# Fitting a nanobody to the RimO TRAM domain

A histidine on one strand of the TRAM domain of RimO, the ribosomal protein uS12 methylthiotransferase from Bradyrhizobium sp., lay at the centre of this site. Beside it ran an acidic loop carrying a tyrosine. All structures and outcomes described here came from computation, and none was measured in an experiment.

Target sequence: KRKVGTRQQIIIDEVGPTVAKGRSKADAPEIDGAVYLSSRRPLRAGEIVTAKIERADEYDLHGTVAG

Starting nanobody (VHH): EVQLVESGGGLVQAGDSLRLSCTASGRLSDIFAIAWFRQAPGKEREFVSVIKLLGGRTDYADSVRGRFSISADSAKNTVYLQMNSLKPEDTAVYYCAVNYNHMPYSVRDESEYDHWGQGTQVTVSS

Predicted structure:
Amino acid sequence: KRKVGTRQQIIIDEVGPTVAKGRSKADAPEIDGAVYLSSRRPLRAGEIVTAKIERADEYDLHGTVAG
Amino acid sequence: EVQLVESGGGLVQAGDSLRLSCTASGRLSDIFAIAWFRQAPGKEREFVSVIKLLGGRTDYADSVRGRFSISADSAKNTVYLQMNSLKPEDTAVYYCAVNYNHMPYSVRDESEYDHWGQGTQVTVSS
């Protein structure tokens, strides 16, 4: 919602075939909500990436990995 | 192509439980979410529950929260809807549907779902 359109540092938790799931580095650990990211390059769990947040659903953010 | 087959429906009494299954075959690796919707006679199809396959986050319609539980078994390519404390108003055809959209506006909106099963009837008598 208010984070849409921003760039955020995202810690990658889990990598699927077409998207990865992570959490914002800036948020407190107990804050709900995941960040789902698409990427042109392979990602690894534990990696920190910069992502552009493009959309929000009811609970989670969606975006793309920058660079 | 993905194919979805629902099973587990039937006729039960109020207060009973049922477990519905949605088994997917075909292209499975890029499914983002699987949801259950239901349609009672003469009513619009409505959201029941969803699970996001990566990470396992779930959501429920308010009318079923606390009574229904969605889960996934990736080894069997199957999503389950455990329905407890069934009520006559739960009577409907239950559909499973898949979302391939990585950036949904709403996981509760049926327009976000690309492929649908044929449905399974659940009838709850009072």

Residues are numbered sequentially along each chain, without an antibody numbering scheme. The starting nanobody reached that histidine, target His62, with CDR1 and CDR3, while CDR2 and CDR3 flanked the acidic loop, target Asp57 to Asp60. Each variant was built from and compared with the best design so far, called the baseline.

## 1. F32Y and R108N

With F32Y in CDR1 and R108N in CDR3, the nanobody was predicted to bind more weakly. Binder Phe32 had rested against target Tyr36 and His62, and binder Arg108 against target Glu58. The variant had no reliable docked position, so neither the added hydroxyl nor the lost positive charge could be singled out.

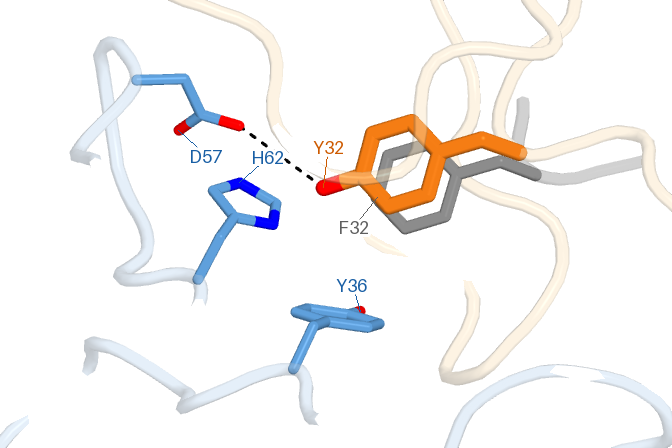
F32Y near target Tyr36, Asp57 and His62, with the old side chain gray, the new one orange and target residues blue. Only one of the repeated predictions is pictured each time, with dashes for its possible hydrogen bonds; the text counts only contacts that most of the models share.

## 2. G55S and M103L

Combining G55S in CDR2 with M103L in CDR3 was expected to reduce affinity. Binder Gly55 had only grazed target Glu14 and Lys21, whereas binder Met103 lay across target Glu54, Arg55, His62 and Gly63. Branched leucine may have followed that surface less well than flexible methionine, though the placement was uncertain and serine could have contributed.

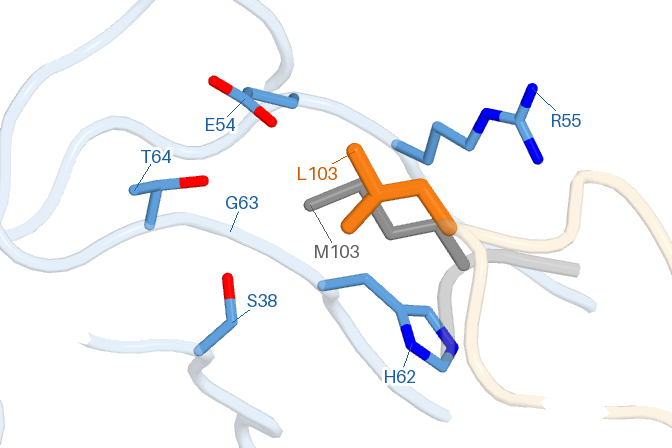
M103L with target Glu54, Arg55, His62 and Gly63.

## 3. L54I and R108Y

L54I in CDR2, together with R108Y, made the modelled interaction weaker. Binder Leu54 had nestled among target Glu14, Gly16, Val19, Ala20, Lys21 and Tyr36. Isoleucine branches nearer the backbone, and tyrosine removed a positive charge beside target Glu58. Without a dependable model of the complex, either remained a plausible cause.

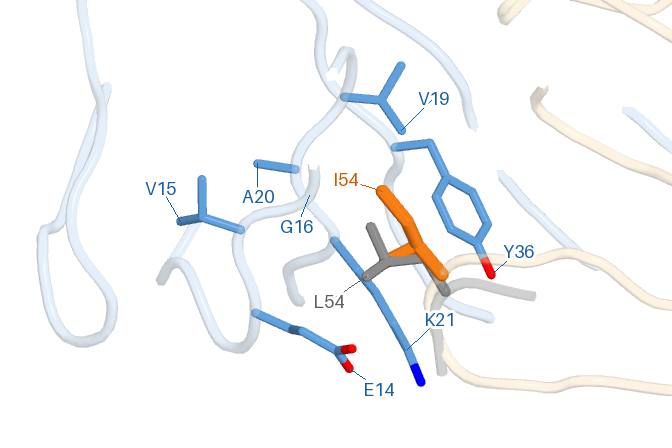
L54I among target Glu14, Gly16, Val19, Ala20, Lys21 and Tyr36.

## 4. D59E

The CDR2 edit D59E was predicted to bind more tightly. Binder Asp59 had hydrogen-bonded to target Tyr59. Glutamate kept only the packing against that ring and sat near the like charges of target Asp57, Glu58 and Asp60, which hardly explained a gain.

The benefit may have come from its neighbours: binder Leu54 now reached target Val15, and binder Arg57 reached target Lys21 and Ala34, although binder Asp30 left target Thr18. This variant became the baseline.

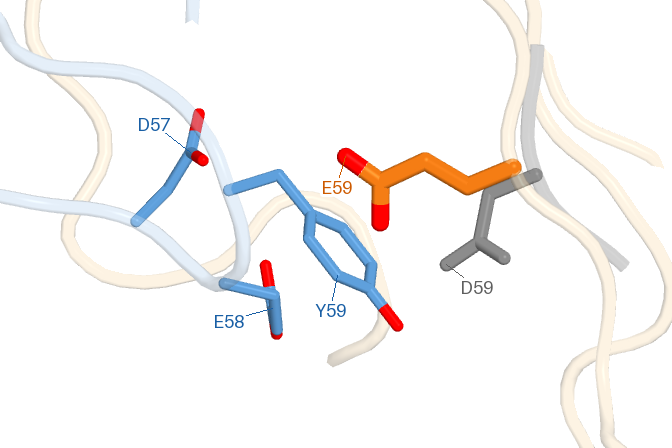
D59E beside target Asp57, Glu58 and Tyr59.

## 5. P104D and Y105A

The CDR3 pair P104D and Y105A was predicted to bind much worse. Binder Pro104 had sat against target His62, and binder Tyr105 had both packed against and hydrogen-bonded to target Arg55. No convincing complex emerged. Alanine could not replace the ring, and aspartate probably loosened the loop while adding charge near an acidic surface.

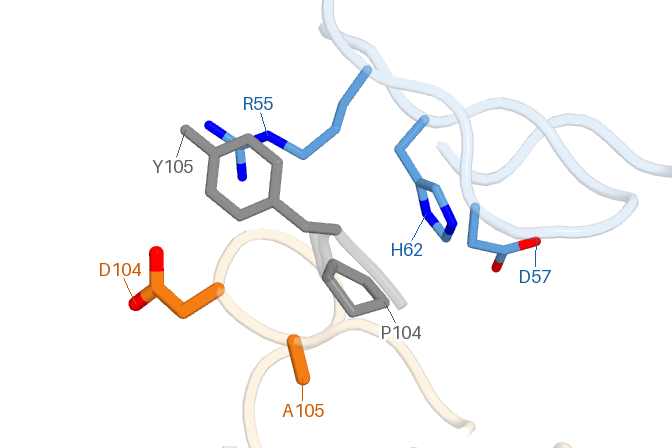
P104D and Y105A laid onto the baseline pose, with target Arg55, Asp57 and His62.

## 6. L54R and S106L

With L54R and the CDR3 edit S106L, the modelled interaction became far weaker. The docking was unreliable, but both edits changed the local chemistry. Arginine put a long, charged chain into binder Leu54's niche by target Val15, Val19 and Ala20, and leucine lacked the hydroxyl with which binder Ser106 had bonded to target Glu58.

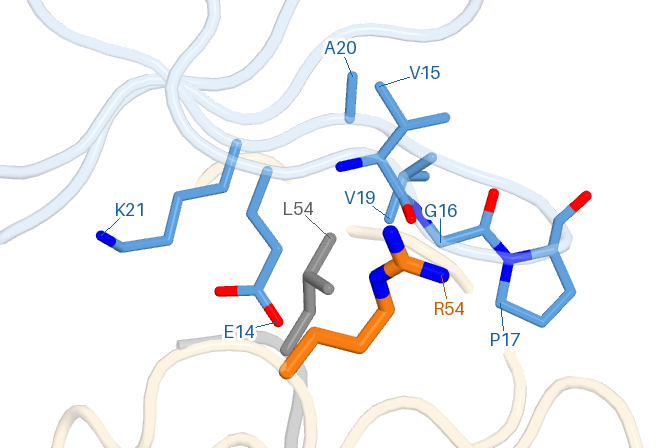
L54R laid onto the baseline pose, among target Glu14, Val15, Val19, Ala20 and Lys21.

## 7. L54F and H102S

L54F, paired with H102S in CDR3, was expected to reduce affinity sharply. Binder His102 had leaned on target Val19 and made a backbone hydrogen bond to target His62. Serine may have been too small to cover the valine, or phenylalanine too bulky for the leucine's niche. The structure was too uncertain to decide.

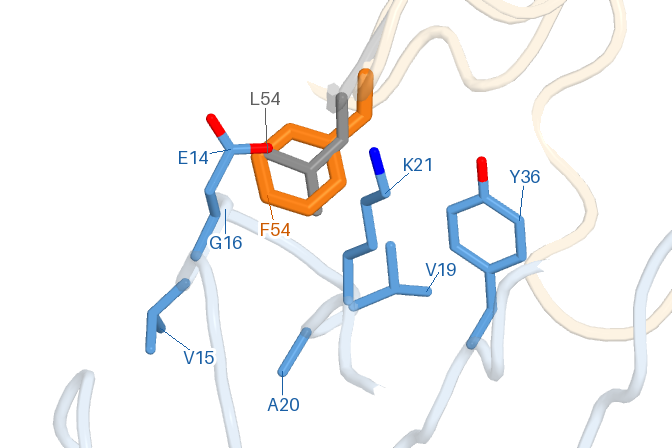
L54F with target Val15, Val19, Ala20, Lys21 and Tyr36.

## 8. R57E

The CDR2 charge reversal R57E was predicted to bind much more weakly. Binder Arg57 had formed a salt bridge with target Asp60 and touched target Lys21 and Ala34. The variant could not be placed with confidence. In this baseline, losing the bridge and adding a second acid near binder Glu59 probably put too much negative charge against the acidic loop.

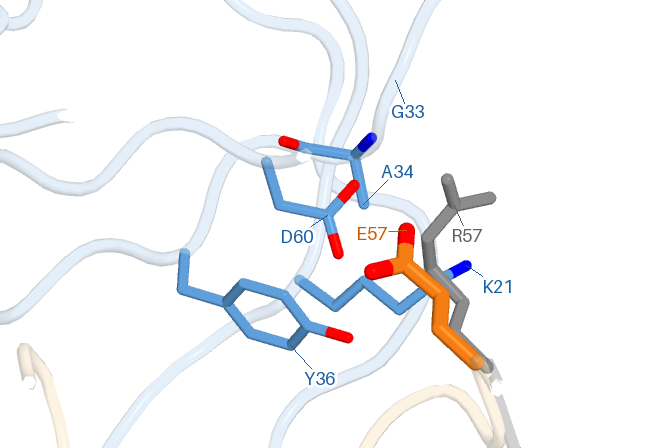
R57E laid onto the baseline pose, near target Lys21, Ala34 and Asp60.

## 9. Y105F and S106P

A large drop in affinity was expected from Y105F with S106P. Binder Tyr105 had hydrogen-bonded to target Arg55, and binder Ser106 to target Glu58. Both hydroxyls were now gone, and proline also restricted the backbone. Any of these changes might explain why no credible binding mode was found.

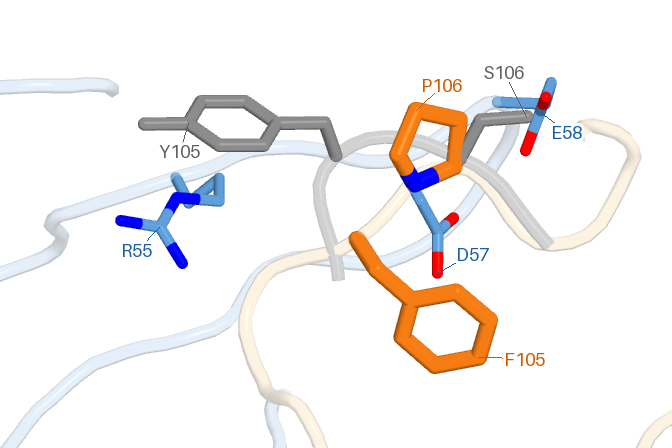
Y105F and S106P laid onto the baseline pose, with target Arg55, Asp57 and Glu58.

## 10. P104K

P104K alone made the modelled interaction much weaker. Lysine replaced the compact ring that had met target His62, and the nanobody no longer docked convincingly. Since the nearby acids did not rescue a positive side chain, proline's shape and backbone constraint probably mattered more than charge.

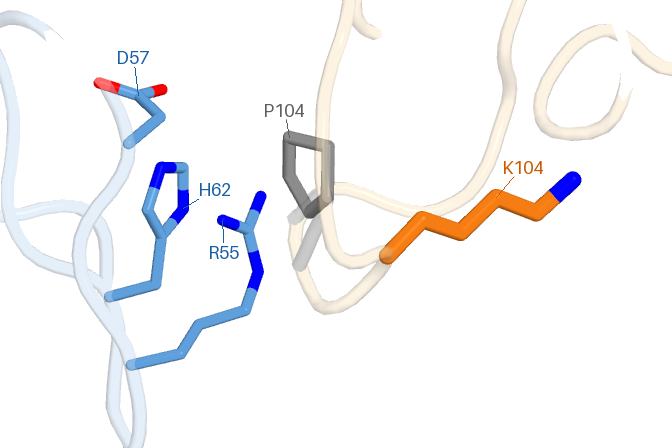
P104K near target Arg55, Asp57 and His62.

## 11. F32Y

On its own, F32Y was predicted to bind far worse. Although the resulting placement was doubtful, this isolated the cost of one hydroxyl. The space that binder Phe32 occupied against target Tyr36 and His62 may have offered it neither room nor a good hydrogen-bond partner.

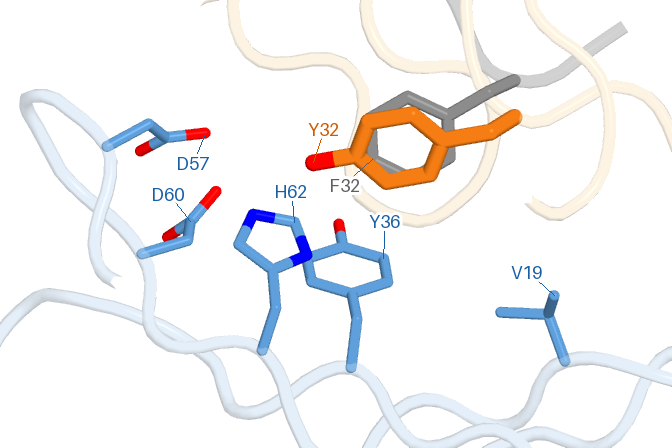
F32Y with target Val19, Tyr36, Asp57, Asp60 and His62.

## 12. E59D and H102Y

The reversion E59D, combined with H102Y, was predicted to bind more weakly. Binder Tyr102 kept the histidine's contacts and added target Ser38, while binder Asp59 regained its hydrogen bond to target Tyr59. However, binder Leu54 and Arg57 gave up the contacts gained in variant 4, returning to target Tyr36 and Tyr59 respectively. The reversion could therefore have explained the loss, leaving the tyrosine's effect unresolved.

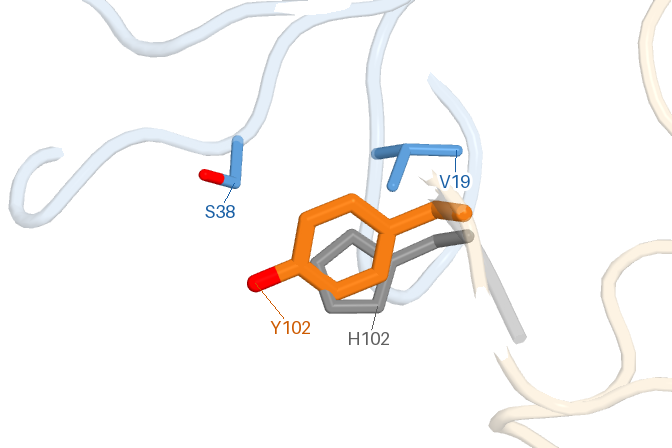
H102Y beside target Val19 and Ser38.

## 13. P104D and Y105W

P104D with Y105W was expected to reduce affinity, and again the complex was poorly defined. Tryptophan offered target Arg55 an aromatic face but lacked tyrosine's hydroxyl, and the proline against target His62 was gone. The setback was milder than with alanine in variant 5, hinting that a ring at binder position 105 had value.

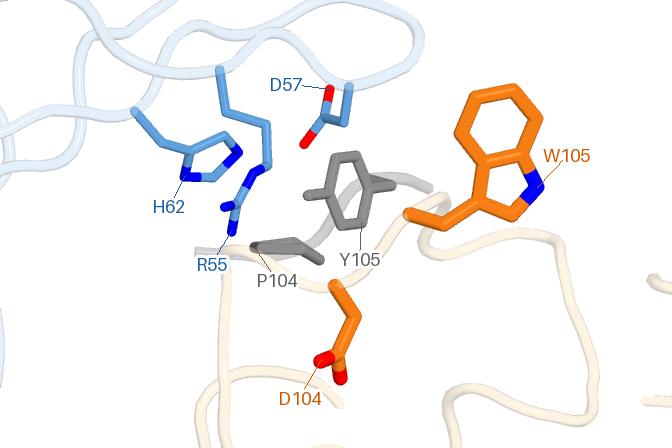
P104D and Y105W laid onto the baseline pose, with target Arg55, Asp57 and His62.

## 14. E59Y and Y100F

The modelled interaction grew stronger with E59Y and the CDR3 edit Y100F. Binder Tyr59 packed against target Tyr59 and hydrogen-bonded to target Asp60, replacing a like charge with a neutral donor. Binder Val107 gained contact with target Asp57 and Tyr59, and binder Arg108 hydrogen-bonded to that tyrosine, while binder Arg57 packed less against target Asp60.

Neither residue at binder position 100 touched the target consistently, but an indirect contribution could not be excluded. Both edits entered the baseline.

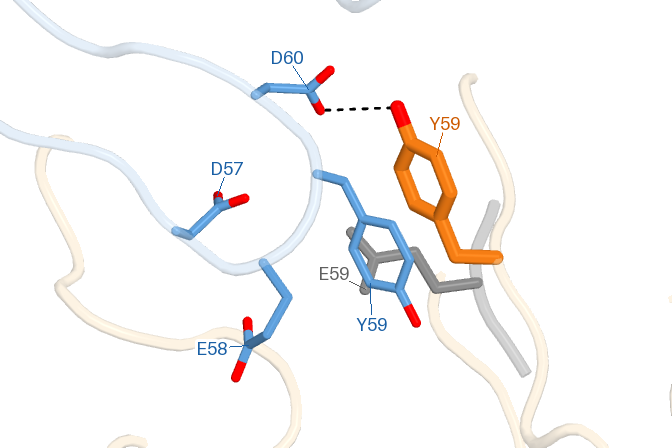
E59Y against target Asp57, Glu58, Tyr59 and Asp60.

## 15. R57E and S106T

R57E with S106T was predicted to bind much more tightly. Binder position 57 exchanged its salt bridge to target Asp60 for one to target Lys21, and binder Thr106 preserved the hydrogen bond to target Glu58. Binder Gly55 gained a backbone hydrogen bond to target Lys21 and binder Tyr59 settled against target Asp60, though binder Met103 lost target Glu54.

Unlike in variant 8, a neutral tyrosine now stood at binder position 59 and engaged target Asp60, which may have freed position 57 to change partners. Threonine's share was not isolated. Both edits were carried forward.

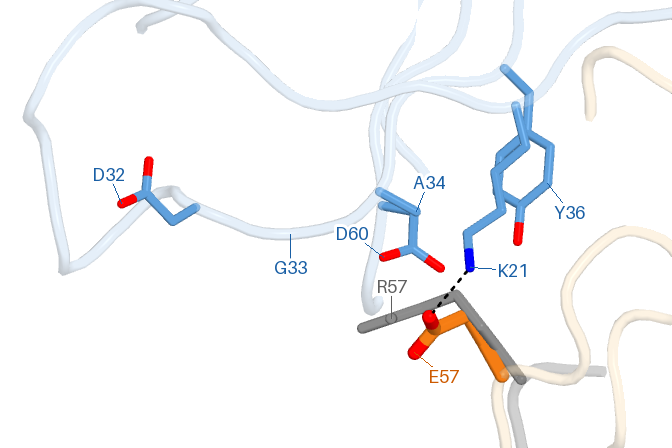
R57E with target Lys21, Ala34, Tyr36 and Asp60.

## 16. P104Y and V107R

The CDR3 edits P104Y and V107R were predicted to bind far worse. Binder Val107 had fitted against target Asp57 and Tyr59, with its backbone bonded to target Glu58. No trustworthy complex resulted. Arginine may have been too large despite its complementary charge, but losing binder Pro104 could have sufficed.

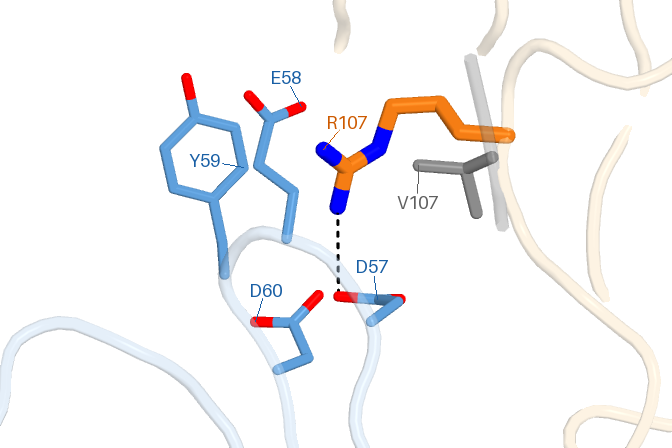
V107R beside target Asp57, Glu58, Tyr59 and Asp60.

## 17. F32M and L54F

F32M and L54F together weakened the modelled interaction greatly and left the binding position unresolved. Methionine removed the flat ring against target Tyr36 and His62, while phenylalanine added bulk by target Val19 and Ala20. Both edits kept hydrophobic character, suggesting that shape mattered in at least one of these places.

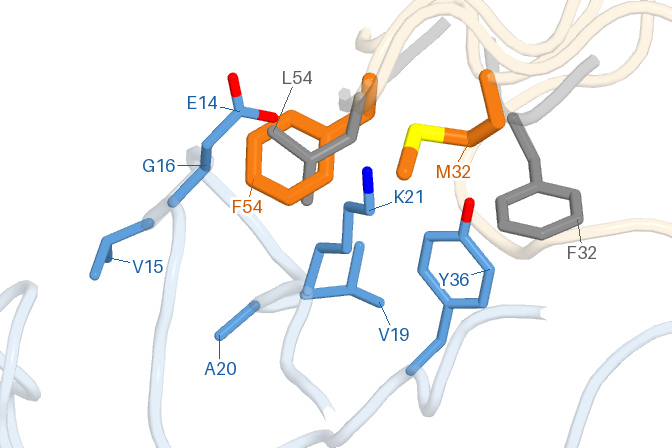
L54F and F32M with target Val19, Ala20, Lys21 and Tyr36.

## 18. S29R and R108S

Introducing S29R in CDR1 alongside R108S was expected to reduce affinity substantially. Binder Arg29 reached target Pro17, where serine had made no steady contact. Binder Ser108 hydrogen-bonded to target Glu58 but lost arginine's packing there and its hold on target Tyr59.

Binder Asp30 and His102 also let go of target Thr18, and binder Gly55 of target Lys21. These losses apparently outweighed the new contacts, including binder Thr106 packing against target Glu58.

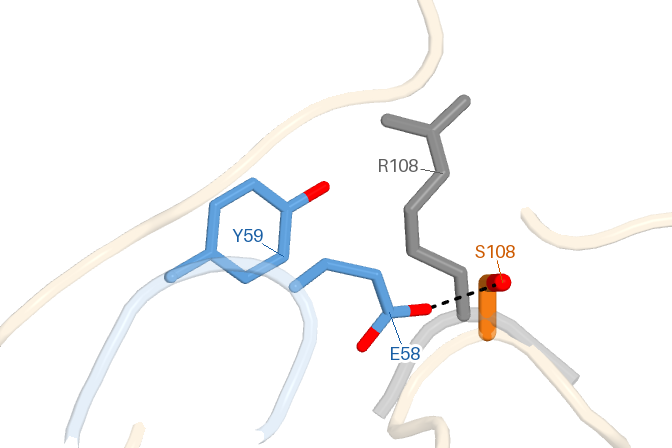
R108S next to target Glu58 and Tyr59.

## 19. M103L and P104I

With M103L and P104I, the nanobody was predicted to bind much more weakly. Binder Leu103 only brushed target Arg55, losing methionine's backbone hydrogen bond there and its packing against target His62 and Gly63. Binder Ile104 likewise only skimmed target His62.

Binder His102 picked up a backbone bond to target Arg55, but the contacts with target Thr18 and binder Gly55's bond to target Lys21 disappeared. The branched pair seemed to seat the loop poorly.

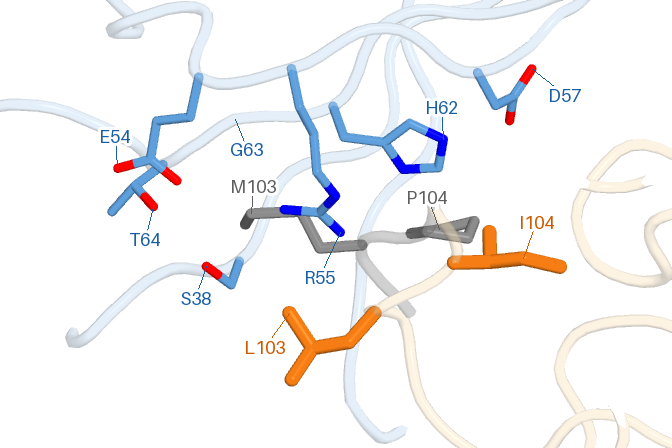
M103L and P104I with target Arg55, Asp57, His62 and Gly63.

## What the target wants

Variant 15 was the best design. It differed from the start by R57E, D59Y, Y100F and S106T, had a confidently modelled interface, and was predicted to bind far better.

Final sequence: EVQLVESGGGLVQAGDSLRLSCTASGRLSDIFAIAWFRQAPGKEREFVSVIKLLGGETYYADSVRGRFSISADSAKNTVYLQMNSLKPEDTAVYYCAVNFNHMPYTVRDESEYDHWGQGTQVTVSS

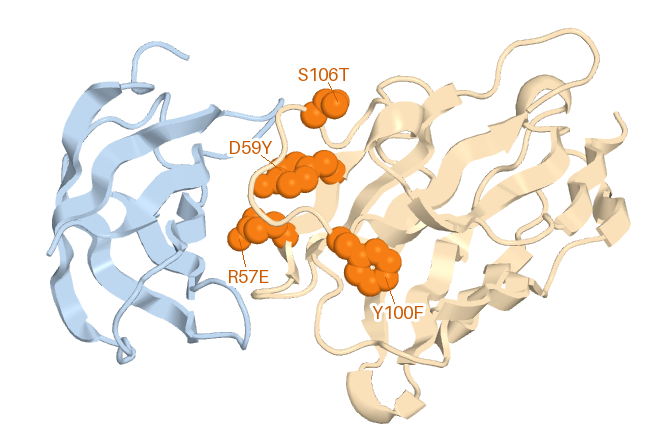
The final complex, with the target pale blue, the binder pale orange and the side chains that differ from the start as orange spheres.

The predictions favored a closely fitted hydrophobic centre: binder Phe32, Met103 and Pro104 around target His62, and binder Leu54 by target Val19 and Ala20. Binder His102 and Tyr105 flanked it, with rings against target Val19 and Arg55 respectively.

At the acidic loop, they favored a neutral aromatic donor at binder position 59, a small hydroxyl at 106, compact valine at 107 and arginine at 108. Binder Lys52, never edited, retained salt bridges to target Asp57 and Asp60. Glutamate at binder position 57 suited target Lys21, but was favored only in the company of binder Tyr59, Phe100 and Thr106.

The clearest things to avoid, from single edits, were tyrosine at binder position 32, lysine in place of Pro104, and glutamates at both 57 and 59. Paired edits also argued, less directly, against reshaping binder Leu54 or Met103, replacing Tyr105 or Arg108, or removing the hydroxyl at 106.